# Side-chain substitutions in a minibinder for a Clostridium SMI1/KNR4 protein

The starting design is a 93-residue minibinder that lays its third and fourth helices against an SMI1/KNR4 family protein from Clostridium. All structures and changes in binding here come from computation, not measurement.

Target sequence: MSKLTKYIEDLRKKYGDAIVTKESHYDDMMLLKVPEPLREFYREYESLEMPFGIIDSIEISIRSSEAEPFKSEGWFSFGADRYFSFWLCAYKEDNYGNSIISWDHDIDDEIEAMDNNIIDFLNDMKEEYEEYRKE

Starting design: PPIALNPKEKEEAIEALKEIKSLVKNKNIDELISLVKETLEDLEEFTSDYAEALGVFLVRLLAKAEEGVIKNSKQERDISMAYIDKFIEALRQ

Modelled complex:
Amino acid sequence: MSKLTKYIEDLRKKYGDAIVTKESHYDDMMLLKVPEPLREFYREYESLEMPFGIIDSIEISIRSSEAEPFKSEGWFSFGADRYFSFWLCAYKEDNYGNSIISWDHDIDDEIEAMDNNIIDFLNDMKEEYEEYRKE
Amino acid sequence: PPIALNPKEKEEAIEALKEIKSLVKNKNIDELISLVKETLEDLEEFTSDYAEALGVFLVRLLAKAEEGVIKNSKQERDISMAYIDKFIEALRQ
């Protein structure tokens, strides 16, 4: 069992049937279309629904990434939360091309998180969601 | 960021967004696809931060509608409707 699969099952224990997964159907050619930090997710899952956000399939993510400013600035848009933030990963390698961010375009284009792997990113989004709920 | 639309343009945008929301809620997928495509086409003439954010959302919604996601997932419909409400709220202020 991968670390990612373990993490998702821990989410399922906490949130029950609000955690909805779809099993991956992607081959290596399809995986090469996404930024490196996301490939471990898409190797095992096609998509993921959570109370705090959604990771889209590769097909939907590619289409979403055609929107500006993602297309011209090289961002892969792979999901969104419930608080008006889009989840982005550097689509092309640059000096910091392994960054996964939450982009809140509701408030002055703030970058709310920056992580180098999907597990840490999802955990940051979960902790933000849990903190929001206490208020 | 301020929205640079005159009152008539704001009212037309609100009406379109309300219709999109209704089509999501009622799972009228063919009409949803058609209206989202039309709205995206109309947005091409605007360059505001609002139009950019709305374009990002609508491209994602279109892809989800065409892939059956909106039809088959209540959570996806609920999130989409919440985003639409936020876009409407922004136009009213």

On binder helix 3, V56 rests against target F70 and F86, R60 and K64 form salt bridges with target D56, and E66 pairs with target R63. On helix 4, I79 lies against target I54 and R82, while Y83 hydrogen-bonds to a target loop's backbone. Each trial alters the current lead, the best binder so far.

## F57N/R60K/K86M

What does F57N/R60K/K86M do to the starting design?

It is computed to be strongly unfavorable. Binder F57 grazes target F86, R60 pairs with target D56, and K86 meets target F84 and D106. The variant has no reliable placement, and the three effects cannot be separated.

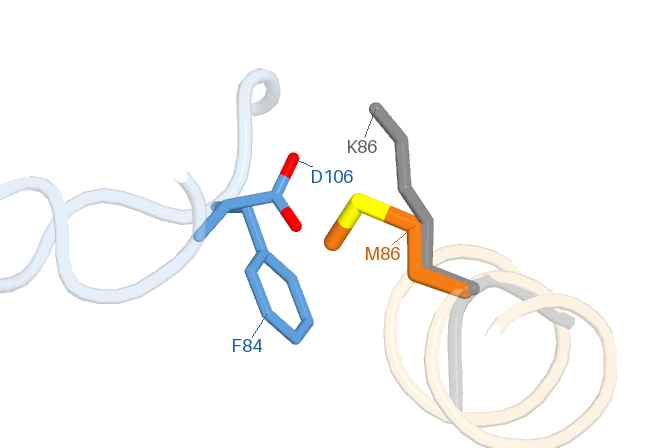
K86M overlaid on the earlier pose near target F84 and D106, with the old side chain gray, the new one orange and target residues blue. Each close-up shows one of several predicted models, with close polar atoms joined by dashes; the discussion ignores those that don't recur across predictions.

## R60V

How does R60V fare alone?

This substitution is computed to be highly unfavorable. The arginine that pairs with target D56 is gone, and the binder's position becomes uncertain. A short, branched valine probably cannot reach the surface that arginine covers.

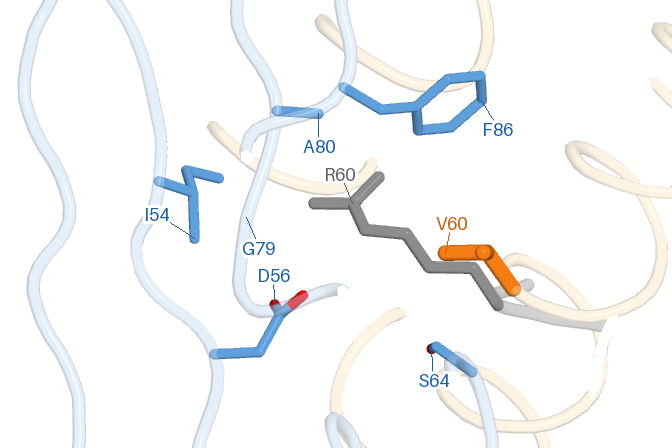
R60V among target D56, S64 and G79.

## E66S

What follows from E66S on helix 3?

The change is computed to be very unfavorable, leaving no trustworthy model of the complex. Serine has neither the length nor the charge to reproduce glutamate's salt bridge with target R63, which likely explains the loss.

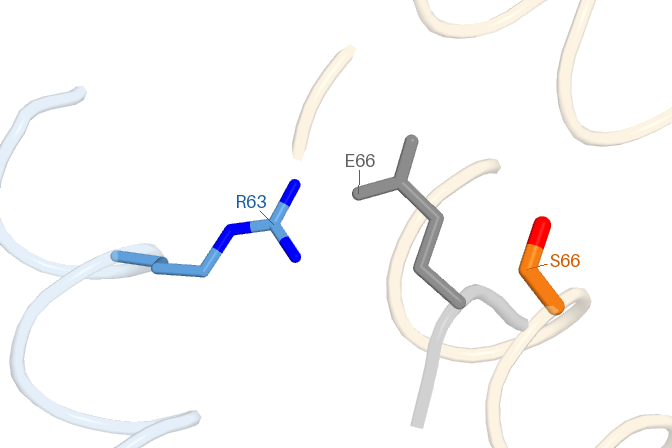
E66S overlaid on the earlier pose beside target R63.

## E52I/Q75V/F87Y

How does E52I/Q75V/F87Y compare?

The combination is computed to be strongly unfavorable. In the current lead, E52 rests on target P69, while Q75 and F87 only skim the target. The variant cannot be placed reliably, so the cause stays unclear.

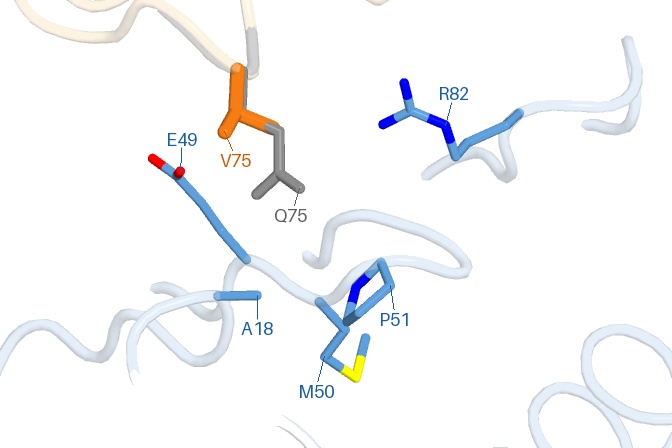
Q75V overlaid on the earlier pose near target A18, E49 and R82.

## A90E

What happens with A90E on helix 4?

It is computed to be strongly favorable and becomes the current lead. Alanine makes no lasting contact, whereas glutamate hydrogen-bonds to target H105. The added reach seems to matter more than the like charge of nearby target D106.

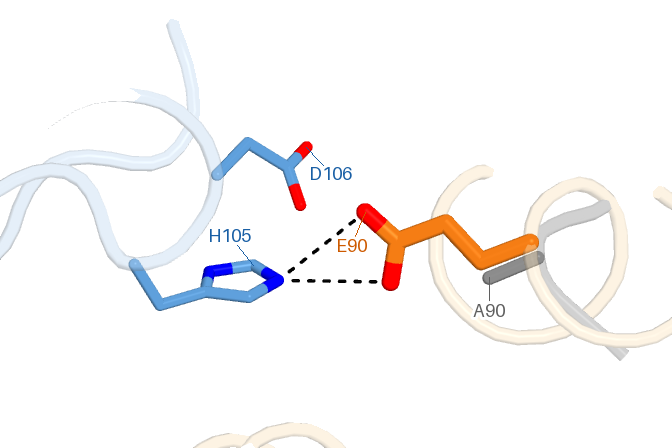
A90E beside target H105 and D106.

## D49K/I79Q

Where does D49K/I79Q leave the design?

The pair is computed to be highly favorable, and both substitutions are carried forward. Binder Q79 keeps isoleucine's packing on target I54, gives up that on R82, and hydrogen-bonds to the target backbone at A80 and D81. Binder Q75 also gains hydrogen bonds to target E49 and the A18 backbone.

Binder position 49 goes from no stable contact to brushing target H105, D108 and D109. An amide suits exposed backbone and lysine suits an acidic loop, so either could contribute.

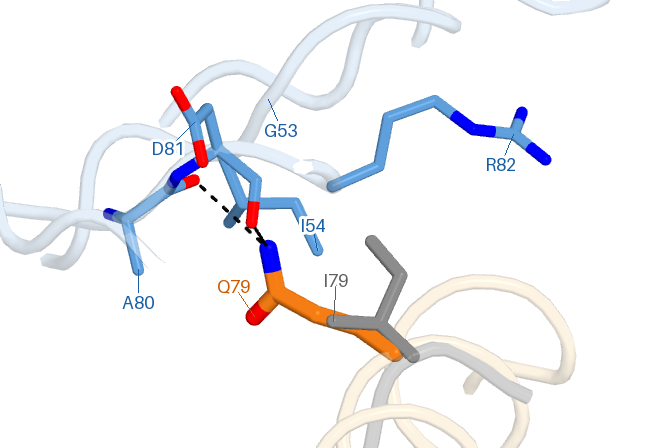
I79Q among target I54, A80, D81 and R82.

## E52Y/Q75H

What is the effect of E52Y/Q75H?

This trial is computed to be very unfavorable. Tyrosine, like glutamate, rests on target P69. Histidine keeps the hydrogen bond to target E49 and adds packing on I54, but loses the bond to the target's A18 backbone. Glutamine may fit better here, though neither substitution is isolated.

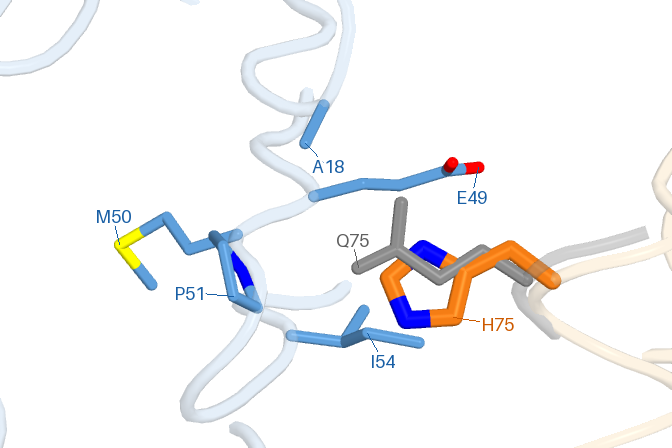
Q75H near target A18, E49 and I54.

## Y50I/E52I/V56A

How does helix 3 take Y50I/E52I/V56A?

The set is computed to be favorable and joins the current lead. Binder I50 grazes target H105 where tyrosine had no regular contact, position 52 shifts from target P69 to E68, and A56 still meets target F70 and F86. Removing a negative charge near target E68 may help.

Binder Y83 adds a hydrogen bond to target D81 and trades packing on target F86 for R82. Binder F87 gains target F84, while K86 loses its salt bridge to target D106. No single substitution can claim the gain.

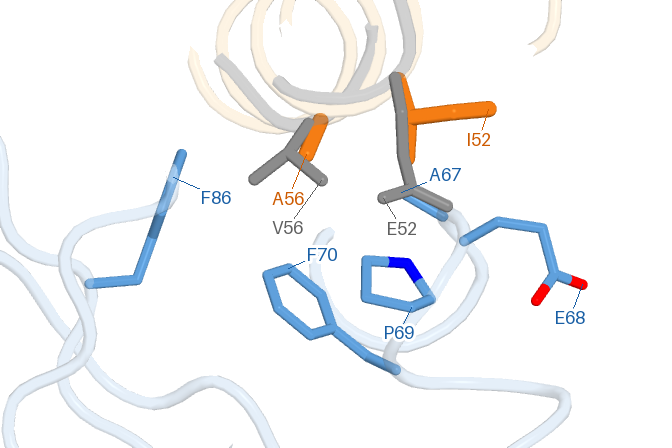
V56A and E52I near target E68, P69, F70 and F86.

## K64Y

What comes of K64Y?

Tyrosine is computed to be unfavorable. It still lies against target I60 but replaces the salt bridge to target D56 with a hydrogen bond and packing. Binder S73 and Q75 each lose a hydrogen bond, although salt bridges appear elsewhere. A positive charge seems preferable here.

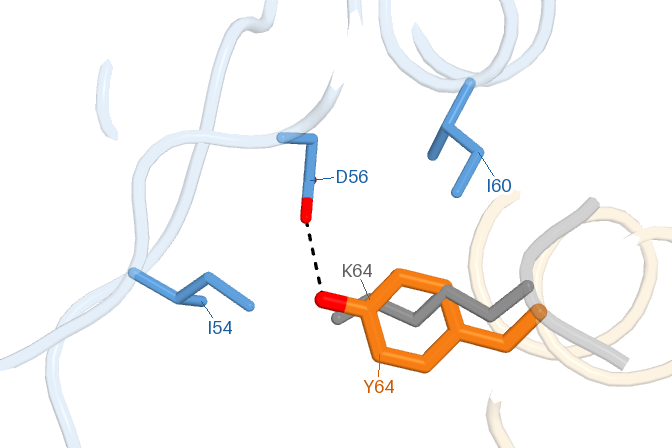
K64Y beside target D56 and I60.

## K49S/E90I

Does K49S/E90I shift the balance?

The pair is computed to be about neutral and is not kept. Serine gives up the salt bridge that K49 now makes with target D109. Isoleucine exchanges contact with target H105 for packing on target F84, which may compensate.

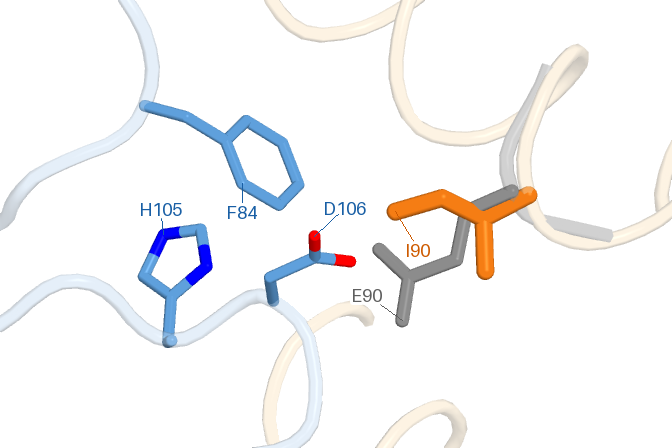
E90I near target F84, H105 and D106.

## A63W/Q75Y/E76Y

What about the aromatic substitutions A63W/Q75Y/E76Y?

Together they are computed to be strongly unfavorable, with no dependable bound arrangement. In the current lead, A63 sits against target I60 and R63, Q75 bonds to target A18 and E49, and E76 meets target I54. Large rings may crowd these sites.

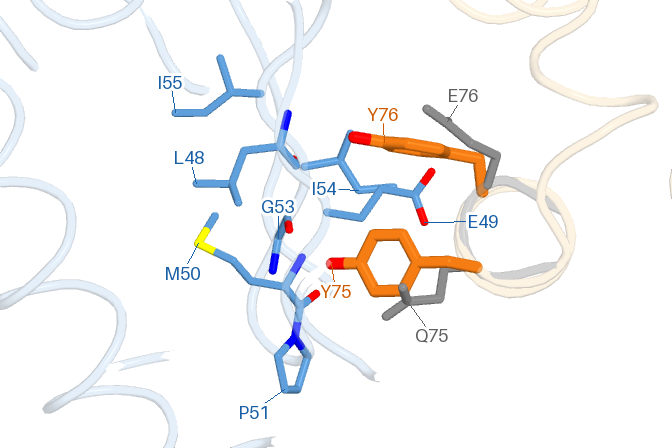
Q75Y and E76Y overlaid on the earlier pose near target E49, P51 and I54.

## F57Y/R60E/Q75M

How does F57Y/R60E/Q75M turn out?

It is computed to be highly unfavorable. Binder E60 puts a like charge beside target D56 in place of a salt bridge, a plausible source of repulsion. Methionine packs against target E49 and R82 without glutamine's hydrogen bonds, and binder Q79 loses its bonds to the target backbone. Binder position 57 still only brushes target F86.

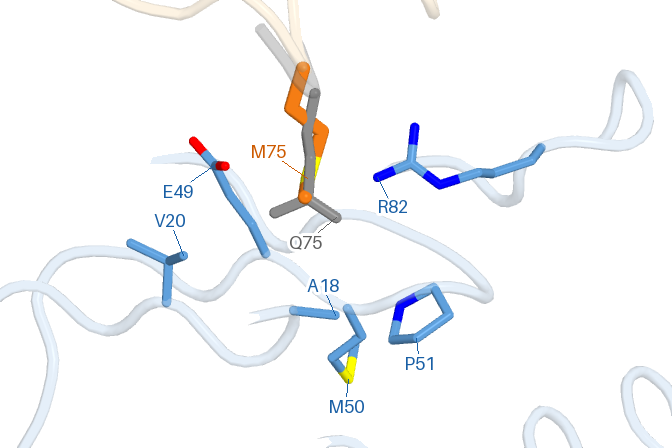
Q75M among target A18, E49 and R82.

## I50V/F57R

What does I50V/F57R bring?

The result is computed to be very unfavorable, and the binder's placement is uncertain. Binder I50 and F57 hardly touch target H105 and F86, respectively, so the contacts do not explain it. Arginine might disturb the binder's own packing.

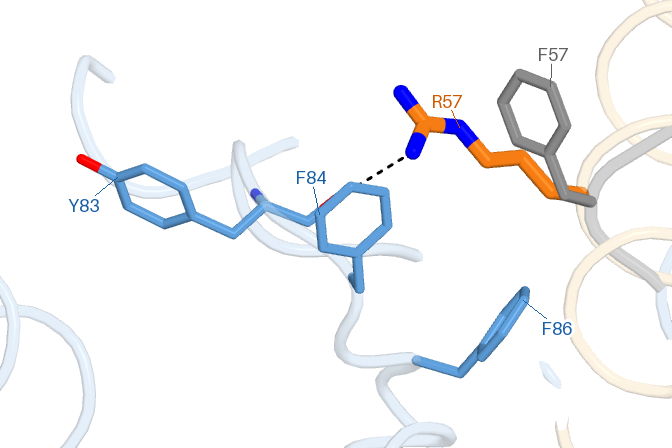
F57R near target Y83, F84 and F86.

## A56L

How does A56L compare with the current lead?

Leucine is computed to be unfavorable. It keeps alanine's contacts with target F70 and F86 and adds target A67, P69 and W103. However, binder I52 loses its packing on target E68, as does R60 on target S64, suggesting that the extra bulk displaces its neighbors.

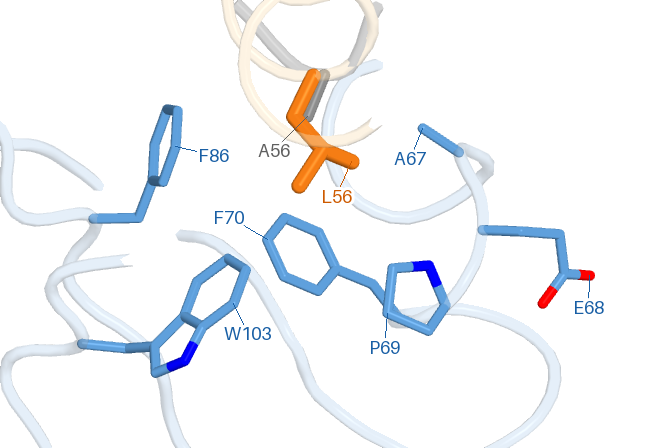
A56L among target P69, F70, F86 and W103.

## R60K/K64R/E90Q

What changes with R60K/K64R/E90Q?

The net effect is computed to be roughly neutral, so the current lead stays. Both basic residues still pair with target D56, and K60 hydrogen-bonds to target S64 and S77. Binder Q90 bonds to target H105 and D106 and rests on target F84. Similar chemistry appears to fill similar roles.

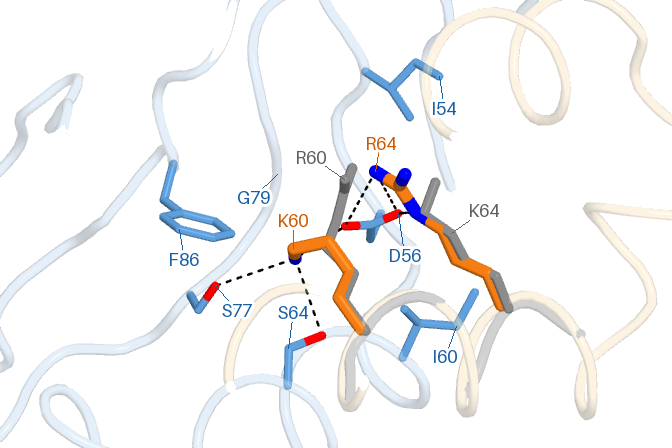
R60K and K64R near target D56, I60, S64 and S77.

## E90N

How does E90N fare?

Asparagine is computed to be about as good as glutamate and is not adopted. The hydrogen bond moves from target H105 to D106. Removing the like charge may offset the lost histidine contact.

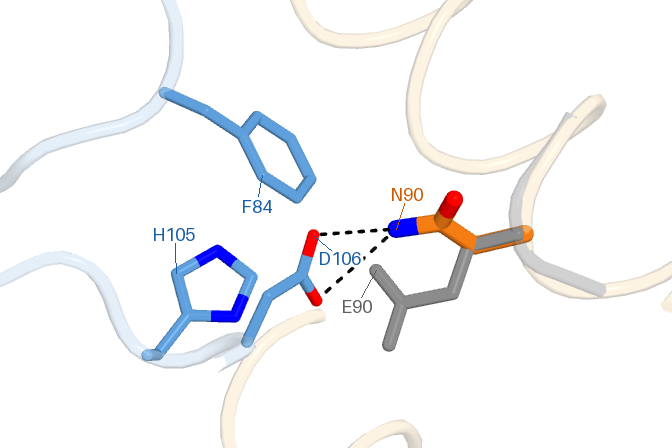
E90N beside target F84, H105 and D106.

## A63D/E67I

What follows from A63D/E67I?

This pair is computed to be strongly unfavorable and yields no convincing placement. Both original residues lie against target I60, and A63 also meets target R63. Burying aspartate beside the target's isoleucine could be costly despite the nearby arginine, though E67I may contribute.

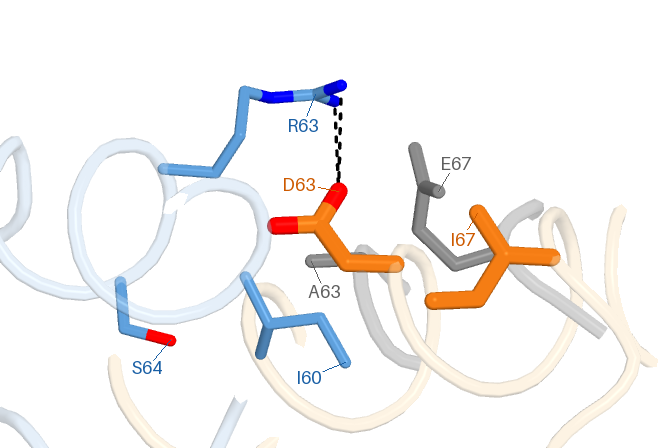
A63D and E67I near target I60, R63 and S64.

## R60M/E67D

What does R60M/E67D do?

It is computed to be essentially neutral and is not carried forward. Methionine loses the salt bridge to target D56 but packs against target S64 and A80, while D67 keeps contact with target I60. Binder K86 regains its salt bridge to target D106, and helix 4 hydrogen bonds rearrange. Set beside R60V, this suggests that length and packing can stand in for charge.

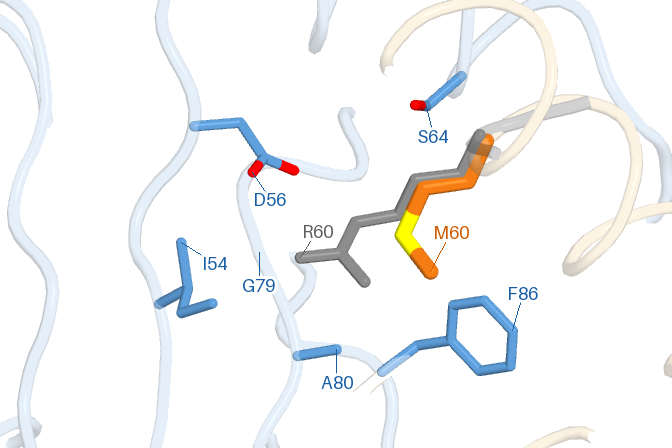
R60M among target D56, S64 and A80.

## D49K/Y50I/E52I/V56A/I79Q/A90E

Which design ranks highest overall?

The one carrying D49K/Y50I/E52I/V56A/I79Q/A90E is computed to be far more favorable than the start, with a confidently predicted interface.

Final design: PPIALNPKEKEEAIEALKEIKSLVKNKNIDELISLVKETLEDLEEFTSKIAIALGAFLVRLLAKAEEGVIKNSKQERDQSMAYIDKFIEELRQ

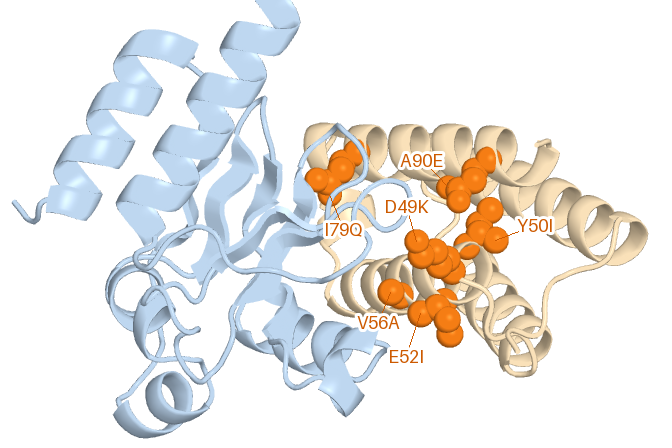
The final complex, with the target pale blue, the binder pale orange and side chains that differ from the start as orange spheres.

What does this target want from a binder?

On helix 3, the predictions favor a long side chain at 60, a positive charge at 64 facing target D56, and glutamate at 66 facing target R63. Alanine suits binder position 56, against target F70 and F86, and apparently 63, against target I60.

On helix 4, they favor hydrogen bonding to the target backbone through Q75, Q79 and Y83, though none is tested alone. Binder position 90 seems to need enough reach to meet target F84, H105 or D106, without requiring a particular charge.

The predictions argue against leucine at binder position 56, valine at 60, tyrosine at 64 and serine at 66. Combined substitutions also cast doubt on acids at 60 or 63, bulky rings at 63, 75 or 76, and replacing binder F57.